The target is DNA-directed RNA polymerase subunit Rpo5.

Target sequence: MVDVSQHELVPEHTVLDEETLDGVLADYDIDRTELPKIKYKDPALPDNAEIGDVVEIVRDSRTTDEAVVYRLVIE

Starting nanobody, numbered sequentially rather than by an antibody scheme: QLQLVESGGGLVQAGGSLRLSCTASGSSRSMGWFRQGPGKEREFVAVITVSSGFTYYVDSVKGRFTISRDNAKNTLYLQMNSLKSEDTAVYYCAARGADYYSKFKYWGKGTRVTVSS

Predicted complex (target, then binder):
Amino acid sequence: MVDVSQHELVPEHTVLDEETLDGVLADYDIDRTELPKIKYKDPALPDNAEIGDVVEIVRDSRTTDEAVVYRLVIE
Amino acid sequence: QLQLVESGGGLVQAGGSLRLSCTASGSSRSMGWFRQGPGKEREFVAVITVSSGFTYYVDSVKGRFTISRDNAKNTLYLQMNSLKSEDTAVYYCAARGADYYSKFKYWGKGTRVTVSS
Repeated sequence: MVDVSQHELVPEHTVLDEETLDGVLADYDIDRTELPKIKYKDPALPDNAEIGDVVEIVRDSRTTDEAVVYRLVIE
Repeated sequence: QLQLVESGGGLVQAGGSLRLSCTASGSSRSMGWFRQGPGKEREFVAVITVSSGFTYYVDSVKGRFTISRDNAKNTLYLQMNSLKSEDTAVYYCAARGADYYSKFKYWGKGTRVTVSS
């Protein structure tokens, strides 16, 4: 029997430091609460993520600008 | 290393108000309040980030509770208004270290809040 494994990689989720996040929010003129959400118990989150953090999600893409998204960790 | 001391708990009637305080002995990235009601697991209440002042609340307290911090005194507050009997719990102050990789690993001993009907 052939391949039963998944071919796509789960995108890397990294907790963003506050200084970098402040720059991102200021550049886009949005509040942290306007970001898309991700639940605290989501298995894609890194082990160090906590409620109130923002994670940077880098997708495997040929264009790095379109491959980066941000989500607020919530309850 | 990082020590947290809560105060301000007590007995209050439903509809009343109470202010909790938590003094931290050192620097932290963010601080929060958790609570444990009778027979329940500890649950998240609110968090504040130290540098940006961002706040986030569990839905059940939103609009009634306000988390704040006095940076000069390294003191965290929780203003609790319009208290309900379901708010009865031991309230814990929690903090992360100043590094970017820590969970909430520093905890106070808790302060009891009892809301009577």

All structures and outcomes described here were computed, and none was measured in an experiment.

The first mutant carried Phe54→Glu in the nanobody, and predicted affinity fell. Phe54 had rested against target Arg32, Thr33 and Leu72. A glutamate could in principle pair with that arginine, but the mutant could not be placed reliably on the target. Losing the broad nonpolar face of the ring probably cost more than a charge could repay.

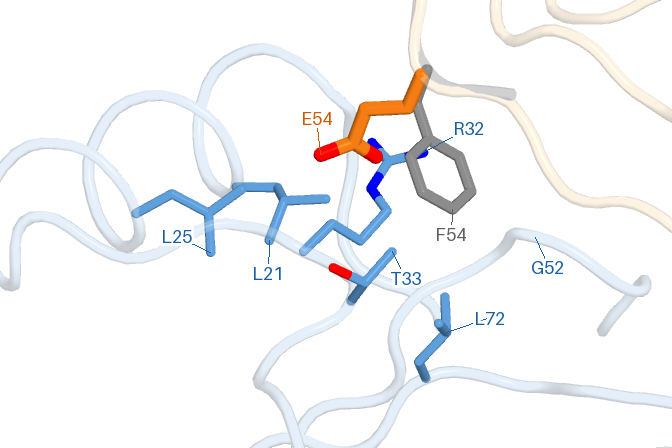
Phe54→Glu overlaid on the earlier pose near target Arg32, Thr33 and Leu72, with the old side chain gray, the new one orange and target residues blue. Dashes in these pictures mark polar contacts in a single prediction; the text follows the consensus of the predictions, so the two can differ.

Ser102→Asp left the modelled interface about as good as before. The serine had only grazed target Asn48, and the aspartate found no lasting partner. Elsewhere, binder Phe54 picked up target Gly52, while binder Lys103 lost its hydrogen bond to the backbone of target Asp47. The starting design remained the baseline.

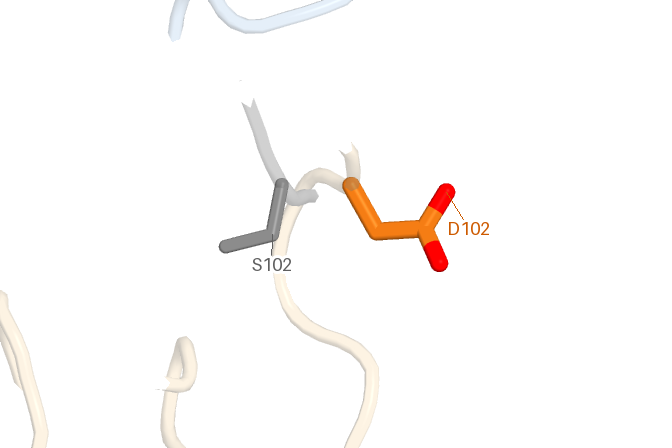
Ser102→Asp, with the old binder overlaid on the new pose and no target residue near enough to draw.

With Ser51→Asn + Tyr101→Phe, predicted affinity was essentially unchanged. Both original residues were peripheral, Ser51 brushing target Glu18 and Tyr101 brushing target Asn48. That may explain the tolerance, although the mutant's pose was too uncertain to say what the new side chains did. Neither was kept.

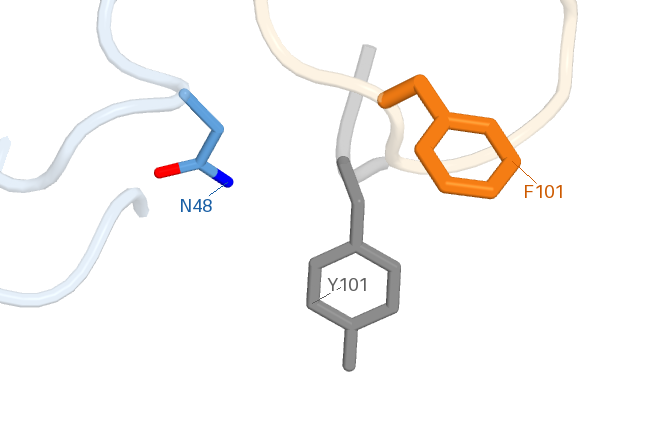
Tyr101→Phe overlaid on the earlier pose, beside target Asn48.

The calculation was indifferent to Ser51→Thr. Threonine retained the hydroxyl and added a methyl group, but it did not turn the serine's marginal approach to target Glu18 into a stable contact. The baseline stayed as it was.

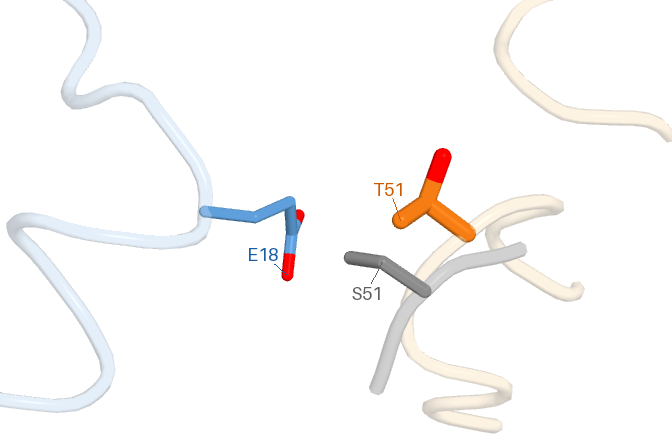
Ser51→Thr beside target Glu18.

Next came Lys103→Arg, for which predicted affinity held level. The lysine had hydrogen-bonded to target Tyr40 and to the backbone of target Asp47 and Ala49, while lying against Asn48 and Glu50 in the same loop. The arginine instead leaned on target Tyr40 and Glu50 and bonded to the backbone of target Pro46 and Ala49. Binder Val47 and Phe54 also gained contact with target Ile51 and Gly52, respectively. One cationic hydrogen-bond donor apparently stood in for another, and this mutant was not adopted.

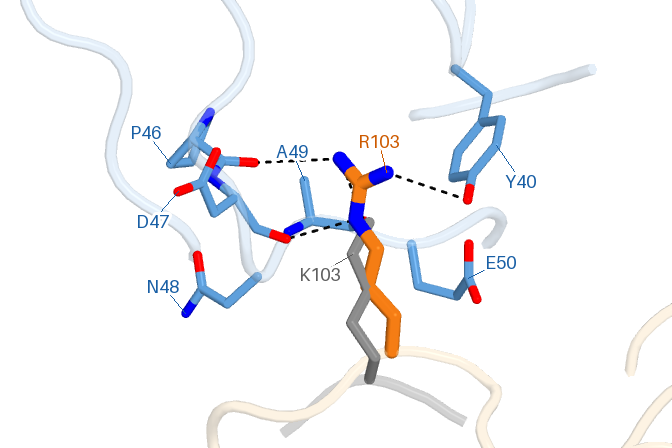
Lys103→Arg with target Tyr40 and the stretch from Pro46 to Glu50.

Thr49→Gln + Lys103→Arg was favored by the calculation and became the baseline. Thr49 had scarcely reached target Glu18 and Arg32. The longer glutamine lay against target Glu18 and hydrogen-bonded to target Asp53 and the backbone of target Gly52. Arg103 kept the lysine's hydrogen-bond partners and nestled against target Tyr40, Asp47 and Asn48, while binder Tyr56 shifted from target Ile51 to Leu72. Since Arg103 alone had been neutral, the gain likely came from the reach of the glutamine's amide, though it may have needed the arginine alongside it.

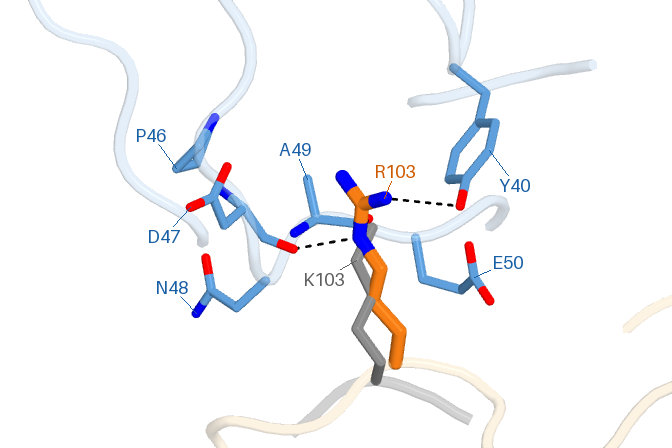
Lys103→Arg in the double mutant, with target Tyr40 and Pro46 through Glu50.

Predicted affinity fell sharply for Phe54→Leu + Ser102→Met, which was discarded. No trustworthy pose emerged. Leucine is nonpolar but smaller than phenylalanine, so it may have covered target Arg32, Thr33 and Leu72 poorly. A bulky methionine near target Asn48 could also have contributed, and the two effects were not separated.

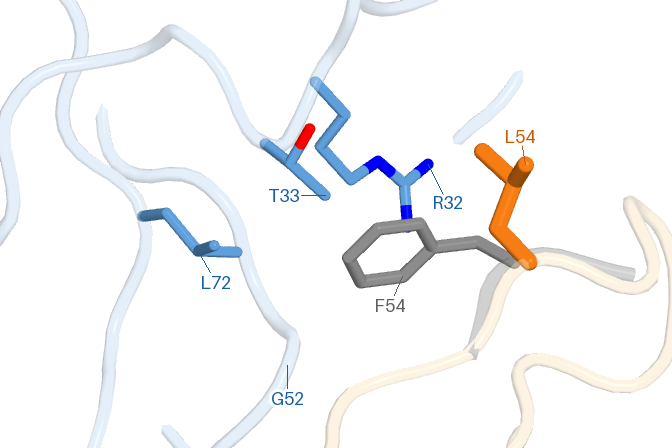
Phe54→Leu overlaid on the earlier pose, with target Arg32, Thr33, Gly52 and Leu72.

Ser52→Met was disfavored by the calculation. The serine had formed a hydrogen bond with target Glu18, which a methionine side chain cannot donate. The mutant's placement was uncertain, but putting a long nonpolar group where a small hydroxyl had served a carboxylate is a plausible cause. Ser52 stayed.

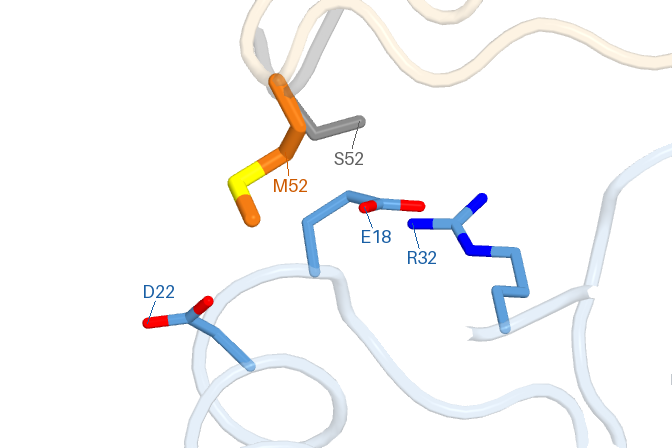
Ser52→Met near target Glu18, Asp22 and Arg32.

On making Arg103→Phe, the modelled interface deteriorated badly. The arginine had supplied hydrogen bonds to target Tyr40 and the backbone of target Asp47 and Ala49, and the mutant had no dependable pose. Lysine and arginine had both been accommodated here, which suggests that this acidic loop prefers positive charge and hydrogen-bond donors to a nonpolar ring. Arg103 was retained.

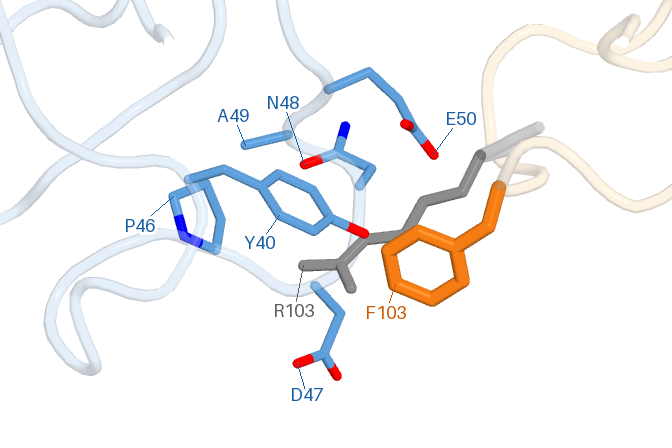
Arg103→Phe with target Tyr40 and residues Pro46 to Glu50.

Predicted affinity fell with Tyr56→Val, leaving the baseline unchanged. The tyrosine had lain across Leu72 and Ile74 on a target strand, whereas valine touched only target Ile51. The short, branched side chain seemingly lacked the reach to cover that hydrophobic surface.

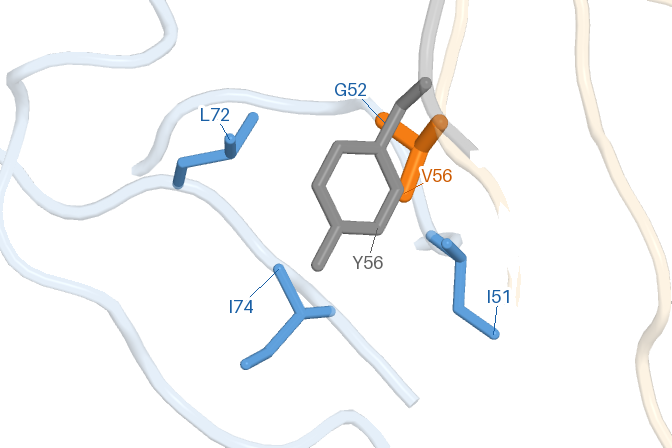
Tyr56→Val with target Ile51, Gly52, Leu72 and Ile74.

At the same position, Tyr56→Trp made predicted affinity rise and was carried forward. Tryptophan preserved the contacts with target Leu72 and Ile74, extended to target Thr33 and formed a hydrogen bond with target Glu75. An indole offers a wider surface and an NH donor, a sensible match for a nonpolar patch with an acidic edge. The order of valine, tyrosine and tryptophan fits that reading.

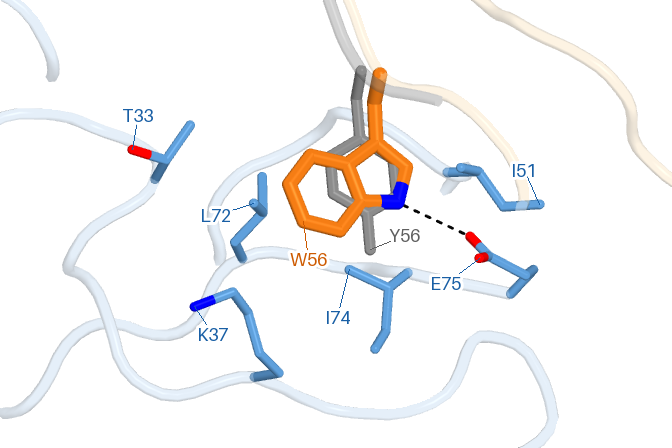
Tyr56→Trp among target residues including Thr33, Leu72, Ile74 and Glu75.

The modelled interface improved with Phe104→Ser, which joined the baseline. The phenylalanine had rested on target Glu50, while the serine made no persistent contact. Around it the interface rearranged: binder Arg29 gained a hydrogen bond to the backbone of target Asn48, binder Ser51 met target Glu18, and binder Arg96 bonded to target Tyr40. In exchange, Arg96 gave up its salt bridge to target Asp53 and its bond to the Asn48 backbone, and binder Gln49 lost its bond to the backbone of target Gly52. Removing the ring may have let the neighboring residues settle differently, but these mixed changes do not clearly explain the gain.

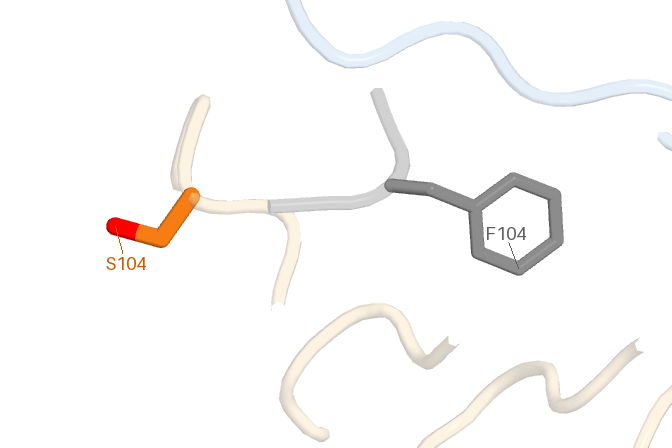
Phe104→Ser, with the old binder overlaid on the new pose and no target residue within drawing range.

Ser102→Asn made no appreciable difference to predicted affinity and was not kept. Either side chain only skimmed target Asn48. Together with the earlier aspartate, this suggested that small polar residues are largely interchangeable here.

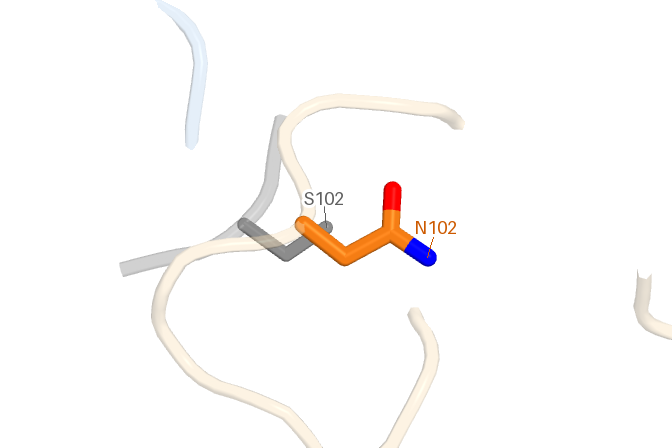
Ser102→Asn, with no target residue close enough to appear.

Gln49→Gly + Lys105→Asp was strongly disfavored by the calculation. Glycine lost the glutamine's hydrogen bond to target Asp53, and the aspartate replaced a salt bridge to target Glu50 with a nearby like charge. Binder Ser51 also lost contact with target Glu18, and binder Arg96 lost its bonds to target Tyr40 and the backbone of target Asp47. Either substitution could have been harmful, and this mutant alone could not apportion the loss. The baseline stood.

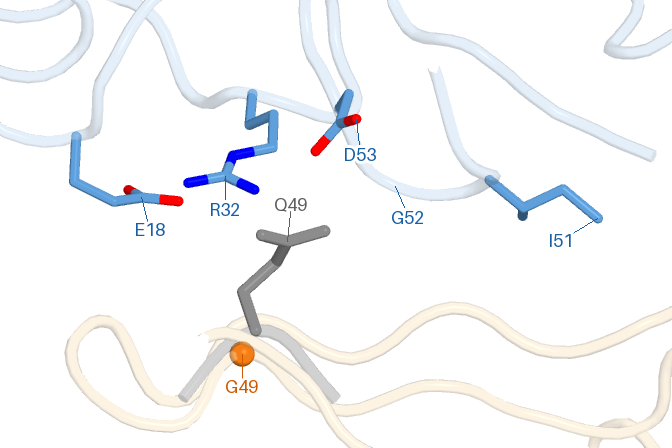
Gln49→Gly with target Glu18, Arg32, Ile51, Gly52 and Asp53.

With Phe54→Tyr, predicted affinity fell steeply. The ring still met target Arg32 and Thr33 but no longer touched target Leu72, and a new hydrogen bond from binder Lys105 to target Tyr40 evidently did not compensate. The added hydroxyl may have displaced the ring from a snug site, although so modest a change in contacts hardly accounts for the size of the drop. Phe54 stayed.

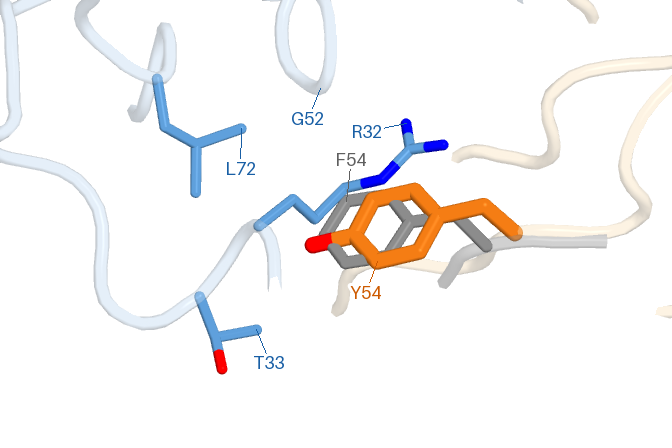
Phe54→Tyr with target Arg32, Thr33, Gly52 and Leu72.

Lys105→Asp was then made by itself, and the modelled interface deteriorated. The salt bridge to target Glu50 again gave way to neighboring negative charges. Binder Ser51 and Ser52 lost their hold on target Glu18, and binder Arg96 lost its bond to the backbone of target Asp47. Charge repulsion is the likely cause, and the lysine was retained. The loss was smaller than in the double mutant, implying that removing Gln49 had carried a cost of its own.

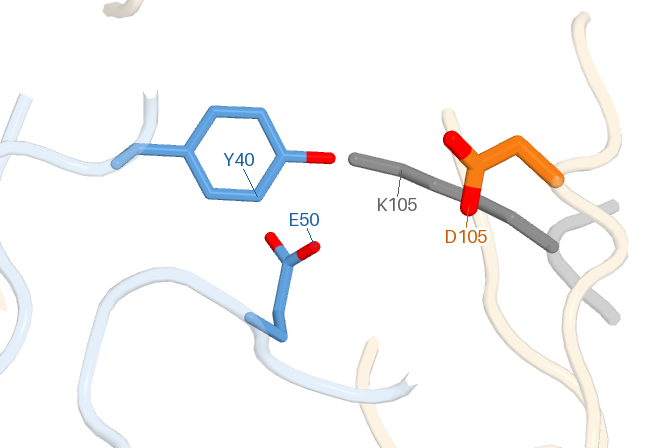
Lys105→Asp near target Tyr40 and Glu50.

The best design overall carried Thr49→Gln + Tyr56→Trp + Lys103→Arg + Phe104→Ser. The calculation favored it strongly over the starting nanobody, and its interface was predicted with confidence.

Final sequence: QLQLVESGGGLVQAGGSLRLSCTASGSSRSMGWFRQGPGKEREFVAVIQVSSGFTWYVDSVKGRFTISRDNAKNTLYLQMNSLKSEDTAVYYCAARGADYYSRSKYWGKGTRVTVSS

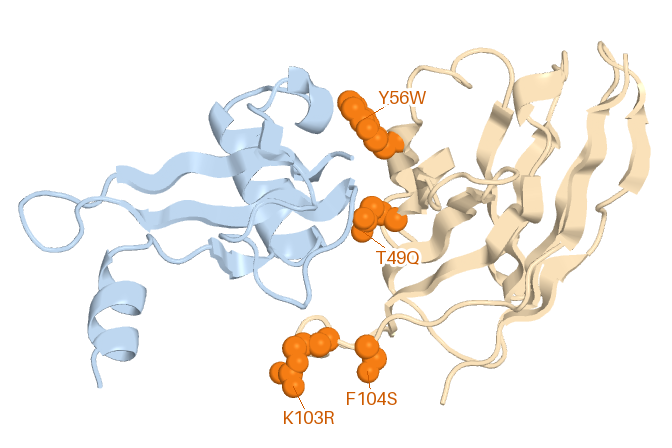
The final complex, with the target pale blue, the binder pale orange and the side chains that differ from the start as orange spheres.

Against Rpo5, the predictions favor aromatic residues over the target surface formed by Arg32, Thr33, Leu72 and Ile74. Phenylalanine was preferred at binder position 54, where every mutant that replaced it fared worse, and tryptophan at 56, where it also reached target Glu75. In the final model, binder Phe44 and Val47 added nonpolar cover for target Ile51.

They also favor positive charges and hydrogen-bond donors facing the target's acidic stretch from Asp47 to Asp53. Binder Arg29 paired with target Asp53, binder Arg96 and Lys105 with target Glu50, and binder Arg103 with target Asp47, though positions 29 and 96 were never varied. Among neutral binder residues, the preferred choices were a glutamine at 49 long enough to reach target Asp53, a small hydroxyl at 52 for target Glu18, and serine rather than phenylalanine at 104.

Conservative polar swaps at binder positions 51 and 102 offered little. The substitutions the predictions argue against are an acid at 105, nonpolar replacements at 52 or 103, shortened side chains at 49 or 56, and even an added hydroxyl on Phe54.